# Editing a minibinder against a Kickxellaceae thioredoxin domain-containing protein

The target was a thioredoxin domain-containing protein from Kickxellaceae.

Target sequence: MKCVRVLEPAEFDAKVNEALAQSESVFVLFFGREAPETNESWCPDCVIADPTVRKVVNTIPNSILLETDVASPTNVFRTREDIKLGPIPTLLKWTKAGPGSRLVEEECFEEQNIVKFVNSA

Starting binder: SIELEMEEVLETMSRIFGREGGLLAIDELEEYLAEAVRDGELRYILYSYAKYAARKRGIRERISLEDFREIVREFEEHYRRIFGQ

The two are predicted to dock like this:
């Protein structure tokens, strides 16, 4: 698995397109990144979800996980019609046709949910 | 400080709760917070925490002002721990 951090919303589409050129197994996790002071995420649900999501995605050959920060004042993912981001964490599969199905909030906690998700079309 | 910011937020949210009959729909909470929290980053951090805290408290559809106040108090401590403020 290759893990890519997207910390600037303006870079998102370019990094997604780069990932899609390299893999058919591209996943995006929208999360709240770690504060520099404590190296701890402000998003309690993201702290729970992240290690499990990484573990399962790492089992997929040639997978790419884009961890995309959402606490920016310029967070356009909330209003983009193709994304319309709601609560976090949110795990999405990306294809050349755009974003697919998603898991949200506590759905991202259970290893079995993530296994079913990453193995579905 | 985060305490002063949250005091102002609670003042505004108290008026909103009164306007809405004492209960707010969780699904609309972010829209209400847009009236109370000017800083977009702080607003989303607070919104995300409030949803987490409401779920832990078993609050599924509607939240009272009293529960919201308790969540904000917890949020202040959480914020200080994470950001050192």
């Amino acid at each position: 698995m290759k893990c890519v951090r997207v910390l600037e919303p303006a870079e998102f589409d370019a990094k997604v397109n780069e990932a899609l050129a390299q893999s058919e197994s591209v996943f995006v996790l929208f999360f709240g990144r770690e504060a520099p002071e404590t190296n701890e995420s402000w998003c309690p649900d993201c702290v729970i979800a992240d290690p499990t999501v990484r573990k399962v995605v790492n089992t997929i050959p040639n997978s790419i996980l884009l961890e995309t920060d959402v606490a920016s004042p310029t967070n356009v993912f909330r209003t983009r019609e193709d994304i319309k981001l709601g609560p976090i964490p949110t795990l999405l599969k990306w294809t050349k046709a755009g974003p697919g199905s998603r898991l949200v909030e506590e759905e991202c906690f259970e290893e079995q949910n993530i296994v079913k998700f990453v193995n579905s079309a | 400080s985060i305490e002063l910011e949250m005091e102002e937020v609670l003042e505004t949210m108290s008026r909103i709760f009164g306007r809405e009959g004492g209960l707010l729909a969780i699904d609309e909470l972010e829209e209400y917070l847009a009236e109370a929290v000017r800083d977009g980053e702080l607003r989303y951090i607070l919104y995300s925490y409030a949803k987490y805290a409401a779920r832990k408290r078993g609050i599924r559809e509607r939240i009272s002002l009293e529960d919201f106040r308790e969540i904000v108090r917890e949020f202040e401590e959480h914020y200080r721990r994470i950001f050192g403020q």

All structures were computer models, and effects on binding were predicted from them rather than measured.

## Trial 1: Arg81→Tyr and Ile82→Gln

In the binder's fourth helix, Arg81 formed a salt bridge with target Glu40, while Ile82 lay against target Glu40, Ser41 and Trp42. Substituting tyrosine and glutamine, respectively, was predicted to impair binding severely. The variant could not be placed reliably, perhaps because it gave up both a charge pair and a nonpolar contact.

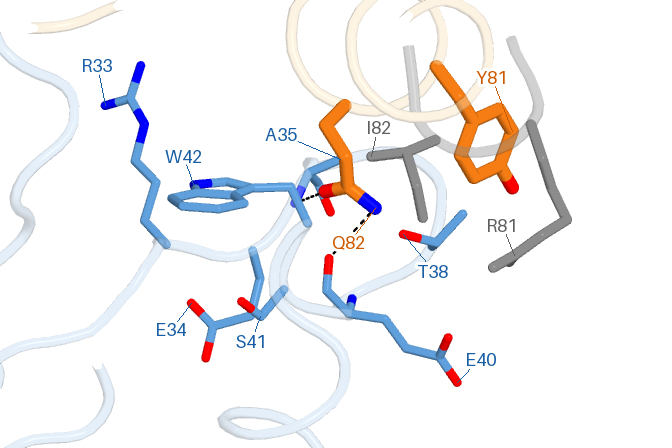
Arg81→Tyr and Ile82→Gln near target Thr38, Glu40 and Trp42, with old side chains gray, new ones orange and target residues blue. These views use one predicted model apiece and draw its polar contacts as dashes; a bond that most other predictions lack is treated as absent in the text.

## Trial 2: His78→Leu

Binder His78, which hydrogen-bonded to the backbone of target Trp42 and touched Pro44, became leucine. The modelled interface deteriorated sharply, leaving no dependable binding arrangement. Leucine's side chain cannot form hydrogen bonds, suggesting that histidine supplied more than bulk.

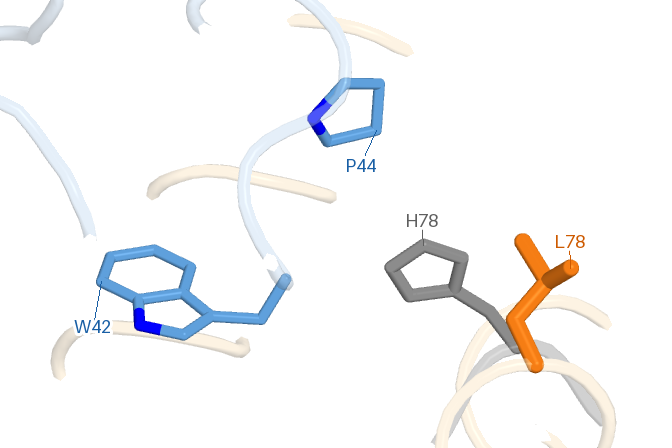
His78→Leu, overlaid on the earlier pose, beside target Trp42 and Pro44.

## Trial 3: Glu41→Gln and Arg55→Leu

These edits neutralized two residues in the binder's third helix: Glu41, resting on target Ala71, and Arg55, paired with target Asp45. Together they were expected to reduce affinity greatly. No trustworthy pose emerged. Losing the salt bridge was a plausible cause, though the two effects could not be separated.

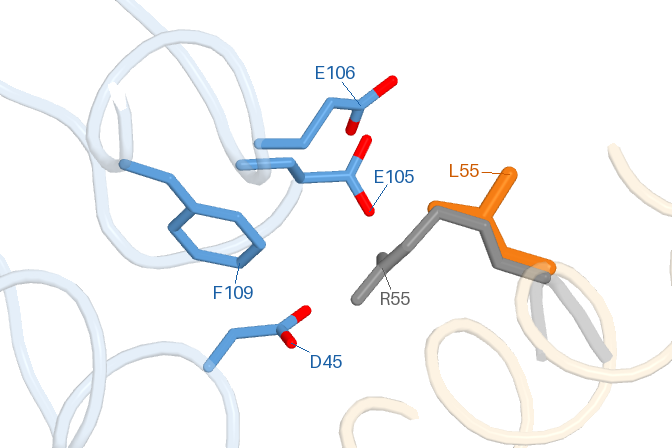
Arg55→Leu, overlaid on the earlier pose, near target Asp45, Glu106 and Phe109.

## Trial 4: Glu30→Lys and Phe83→Val

Glu30, in the binder's second helix, formed a salt bridge with target Arg78, and binder Phe83 leaned on target Ala35 and Trp42. The lysine and valine variant was far inferior by the score. Its placement was uncertain, but charge repulsion and a smaller hydrophobic surface could both have contributed.

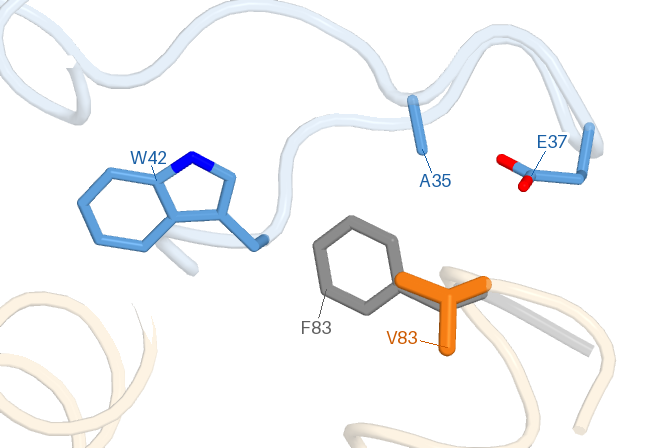
Phe83→Val, overlaid on the earlier pose, near target Ala35, Glu37 and Trp42.

## Trial 5: Phe83→Val

Here valine alone replaced the binder ring covering target Ala35 and Trp42. The edit was predicted to be harmful, though less so than the preceding pair. Valine only grazed target Ala35 and Glu37, and binder His78 and Ile82 lost their respective contacts with target Pro44 and Ser41. The ring probably helped seat this end of the helix.

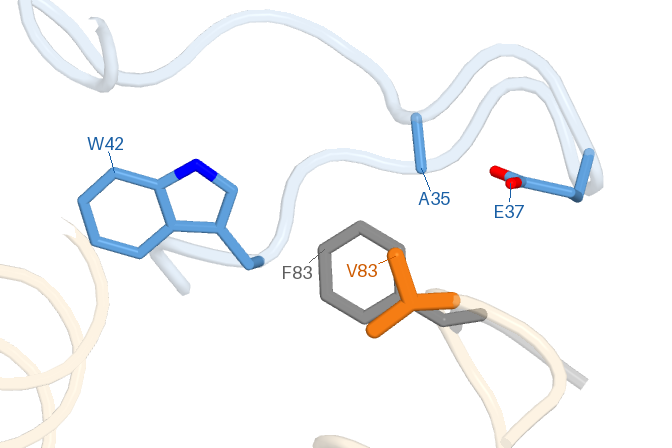
Phe83→Val beside target Ala35, Glu37 and Trp42.

## Trial 6: Arg55→His

Histidine took the place of binder Arg55, the partner of target Asp45. Affinity was expected to fall. The salt bridge disappeared, and histidine merely brushed target Glu105 and Glu106. Shorter and mostly uncharged, it seemed a poor match for this acidic patch.

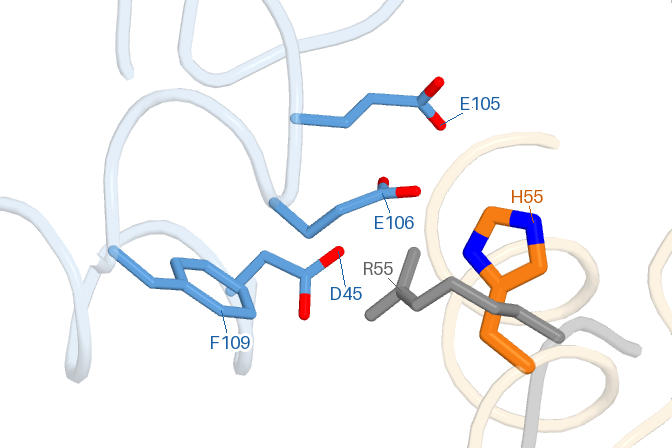
Arg55→His among target Asp45, Glu105, Glu106 and Phe109.

## Trial 7: Tyr49→Arg

Binder Tyr49, in the third helix, sat against target Pro44. Changing it to arginine was predicted to impair binding greatly, and no reliable complex resulted. Aromatic rings pack well against proline, a fit that a flexible, charged side chain probably could not reproduce.

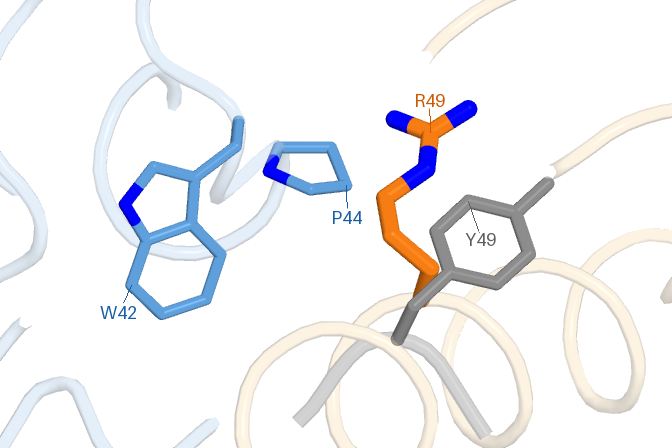
Tyr49→Arg near target Trp42 and Pro44.

## Trial 8: Ser48→Leu and Arg55→Tyr

Leucine replaced binder Ser48, which nestled against target Trp42, while tyrosine replaced the arginine paired with target Asp45. The combination was predicted to be very harmful. Without a credible pose, crowding at position 48 and lost charge at 55 remained only possible explanations.

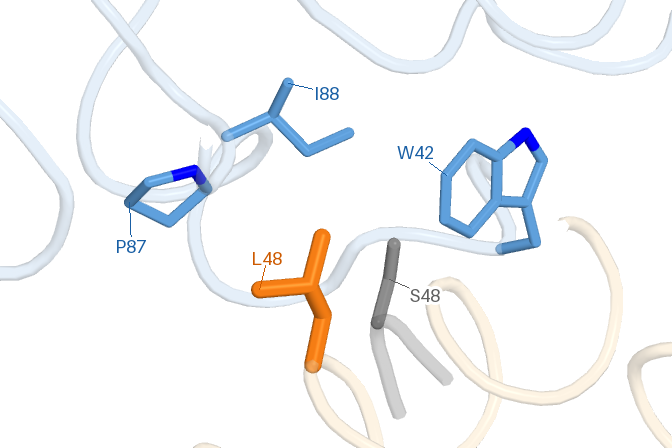
Ser48→Leu near target Trp42, Pro87 and Ile88.

## Trial 9: His78→Ile and Phe83→Arg

Both original binder residues engaged target Trp42, His78 by hydrogen bonding and Phe83 by packing. With isoleucine and arginine, the modelled interface deteriorated badly. The binder had no convincing position, plausibly because both holds on the tryptophan were disturbed.

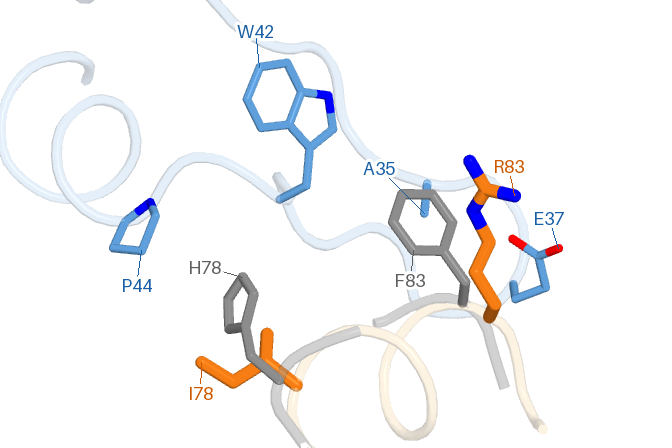
His78→Ile and Phe83→Arg, overlaid on the earlier pose, near target Ala35, Trp42 and Pro44.

## Trial 10: Lys51→Arg

Lys51, in the binder's third helix, touched target Pro87 and formed a salt bridge with Glu105. Arginine here was predicted to improve binding greatly, and the variant replaced the starting sequence as the working design. The partners stayed the same, so contacts alone did not explain the gain. Arginine's broad, flat charged group may have met them with better geometry.

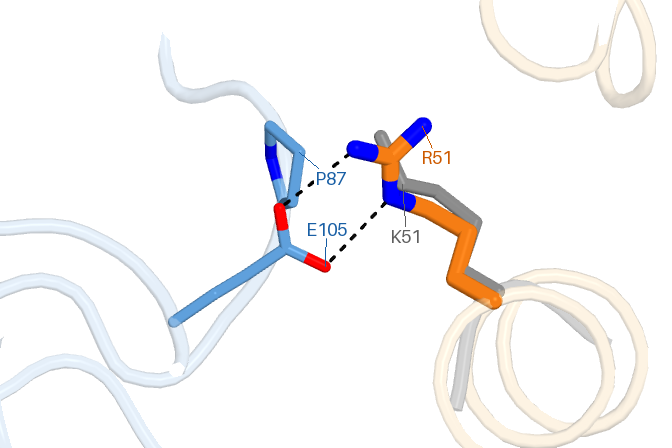
Lys51→Arg beside target Pro87 and Glu105.

## Trial 11: Glu30→Asp, Arg51→Glu and Arg81→Glu

Binder Glu30, Arg51 and Arg81 paired with target Arg78, Glu105 and Glu40, respectively. Shortening the first and reversing the other two charges was expected to reduce affinity steeply. All three salt bridges vanished, and a new hydrogen bond from binder Tyr47 to target Arg78 apparently could not compensate.

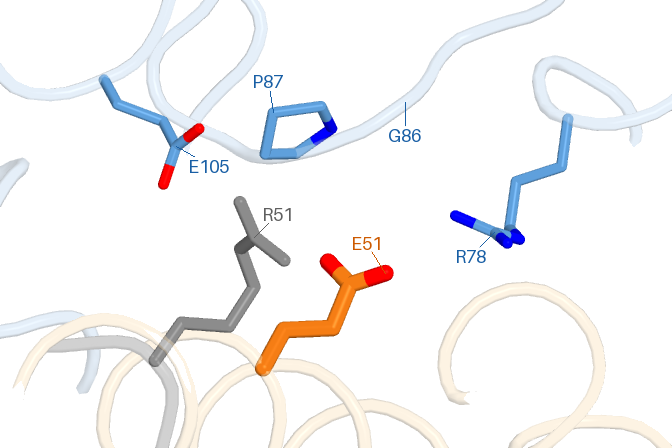
Arg51→Glu near target Arg78, Pro87 and Glu105.

## Trial 12: Glu41→Ile and Arg51→Asp

Isoleucine replaced binder Glu41 beside target Ala71, and aspartate replaced the arginine facing target Pro87 and Glu105. By the score, the result was far inferior to the working design. Ile41 also reached target Ser72 and Pro73, but Asp51 put negative charge near target Glu105. That repulsion likely outweighed any packing benefit.

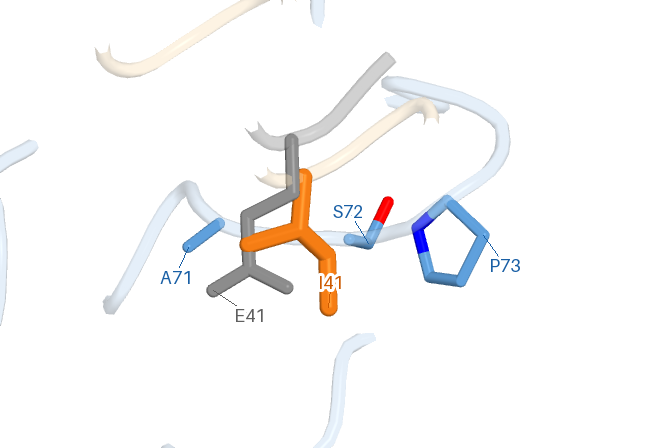
Glu41→Ile beside target Ala71, Ser72 and Pro73.

## Trial 13: Ile45→Leu and His78→Phe

Binder Ile45 pressed against target Trp42, whose backbone hydrogen-bonded to binder His78. Introducing leucine and phenylalanine was predicted to be strongly harmful. Both still touched the tryptophan, but the hydrogen bond was gone. As in trial 2, nonpolar bulk seemed no substitute for it, although Leu45 may have contributed.

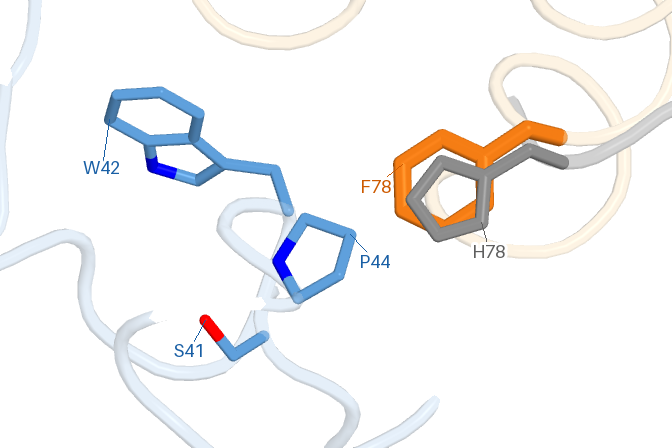
His78→Phe near target Ser41, Trp42 and Pro44.

## Trial 14: Glu11→Arg, Arg38→Ser and Tyr44→Trp

Binder Glu11, in the first helix, and Arg38, in a loop, made no consistent target contact. Binder Tyr44 touched target Val70, Arg78 and Ile88 and hydrogen-bonded to the Gly86 backbone. The three edits were expected to enhance affinity, and all entered the working design.

Trp44 lacked that hydrogen bond but lay against target Val70, Asn75 and Leu85, while binder Ser48 gained contact with target Ile88. Positions 11 and 38 remained off the interface, making the larger ring a plausible but unproven explanation.

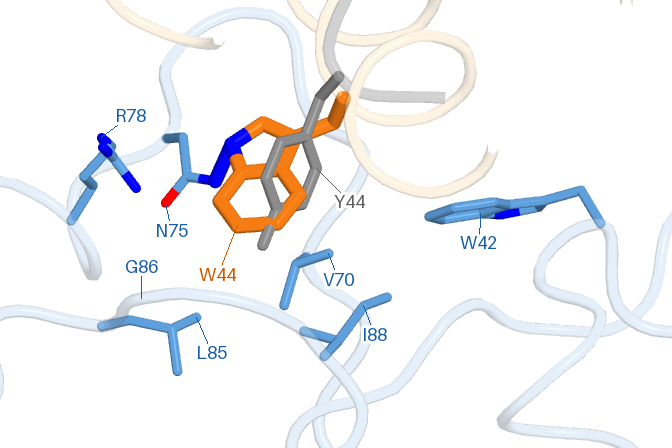
Tyr44→Trp among target Val70, Asn75, Arg78, Leu85 and Ile88.

## Trial 15: Trp44→Ser, Arg51→Phe and Tyr52→Arg

This trial changed binder Trp44 by target Val70 and Leu85, binder Arg51 by target Pro87 and Glu105, and binder Tyr52 by target Pro44 and Asp45. A large loss of affinity was predicted. Ser44 touched only target Ala71, and Phe51 had no salt bridge. Binder Arg52 paired with target Asp45, but binder Arg55 lost that pairing, so the new bridge probably added little to offset the losses.

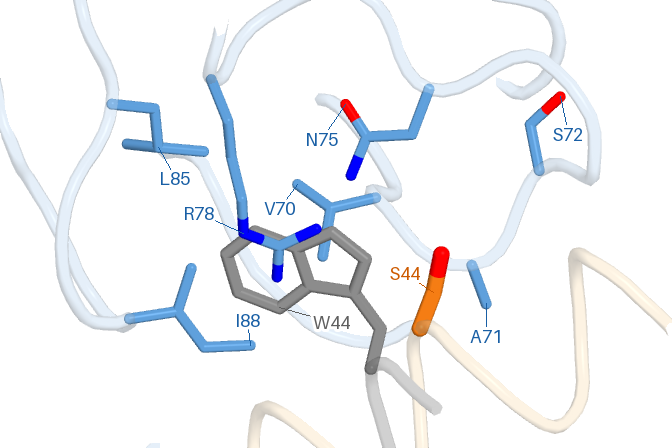
Trp44→Ser near target Val70, Ala71 and Leu85.

## Trial 16: Ser38→Arg and Arg43→Phe

Neither binder Ser38 nor Arg43, in the third helix, steadily touched the target. With arginine restored at 38 and phenylalanine at 43, the modelled interface improved, and both edits were kept. Phe43 settled against target Arg78, while binder Trp44 gained target Ala71 and binder Tyr47 gained target Pro87. A ring probably suited the target arginine better than another positive charge, though neither edit was tested alone.

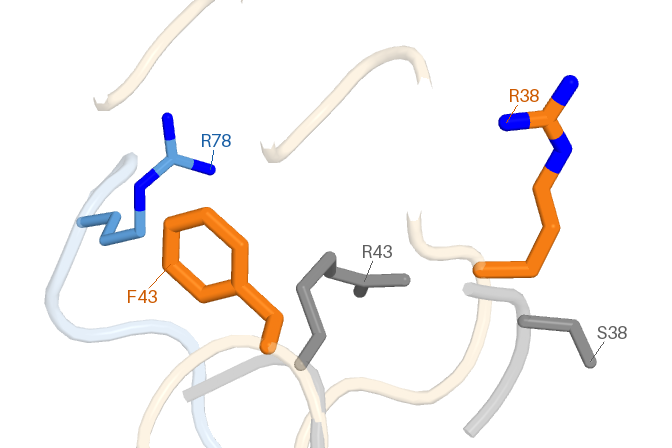
Ser38→Arg and Arg43→Phe with target Arg78.

## Trial 17: Ala34→Trp and His78→Lys

Binder Ala34, in the second helix, scarcely reached target Arg78, while binder His78 engaged target Trp42 and Pro44. Tryptophan and lysine in their places were predicted to impair binding, and neither was kept. Trp34 met target Arg78, but binder Trp44 lost contact with that residue and Ile88. Lys78 only skimmed target Pro44 and lacked the hydrogen bond. Either disturbance could have been responsible.

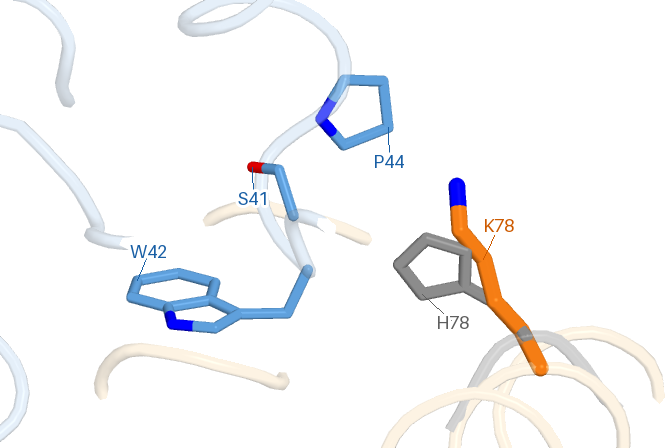
His78→Lys near target Ser41, Trp42 and Pro44.

## The best design

The trial 16 variant ranked highest, far superior to the start by the score. It carried Glu11→Arg, Arg43→Phe, Tyr44→Trp and Lys51→Arg, and its interface was modelled with confidence.

Final binder: SIELEMEEVLRTMSRIFGREGGLLAIDELEEYLAEAVRDGELFWILYSYARYAARKRGIRERISLEDFREIVREFEEHYRRIFGQ

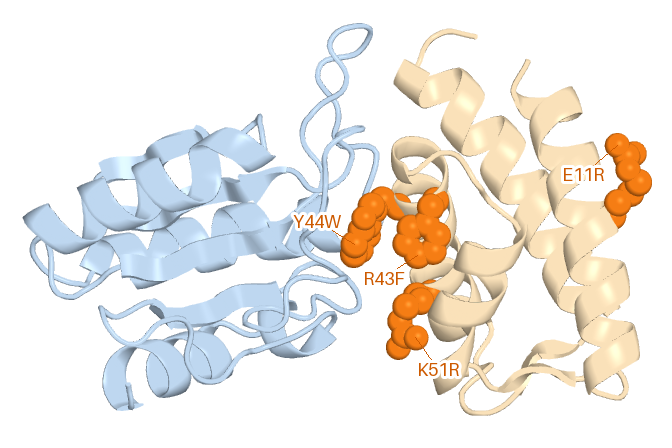
The final complex, with the target pale blue, the binder pale orange and side chains that differ from the start as orange spheres.

## What this target wants from a binder

The predictions favored an interface carried by the binder's third and fourth helices. Around target Trp42 and Pro44, single edits supported keeping aromatic rings at binder positions 49 and 83 and a hydrogen-bonding histidine at 78. Binder Ile45, Ser48, Tyr52 and Ile82 completed the packing, though they were varied only in combinations.

The models also favored complementary charges: binder Arg51 opposite target Glu105, and binder Arg55 opposite target Asp45 and Glu106. Combined edits gave less direct support for binder Arg81 facing target Glu40 and binder Glu30 facing target Arg78. They likewise pointed to large rings at binder position 44, against target Val70 and Leu85, and at 43, against target Arg78.

The changes to avoid, according to these predictions, were placing like charges across the interface, shrinking or charging the aromatic contacts, and trading the hydrogen bond of binder His78 for hydrophobic bulk.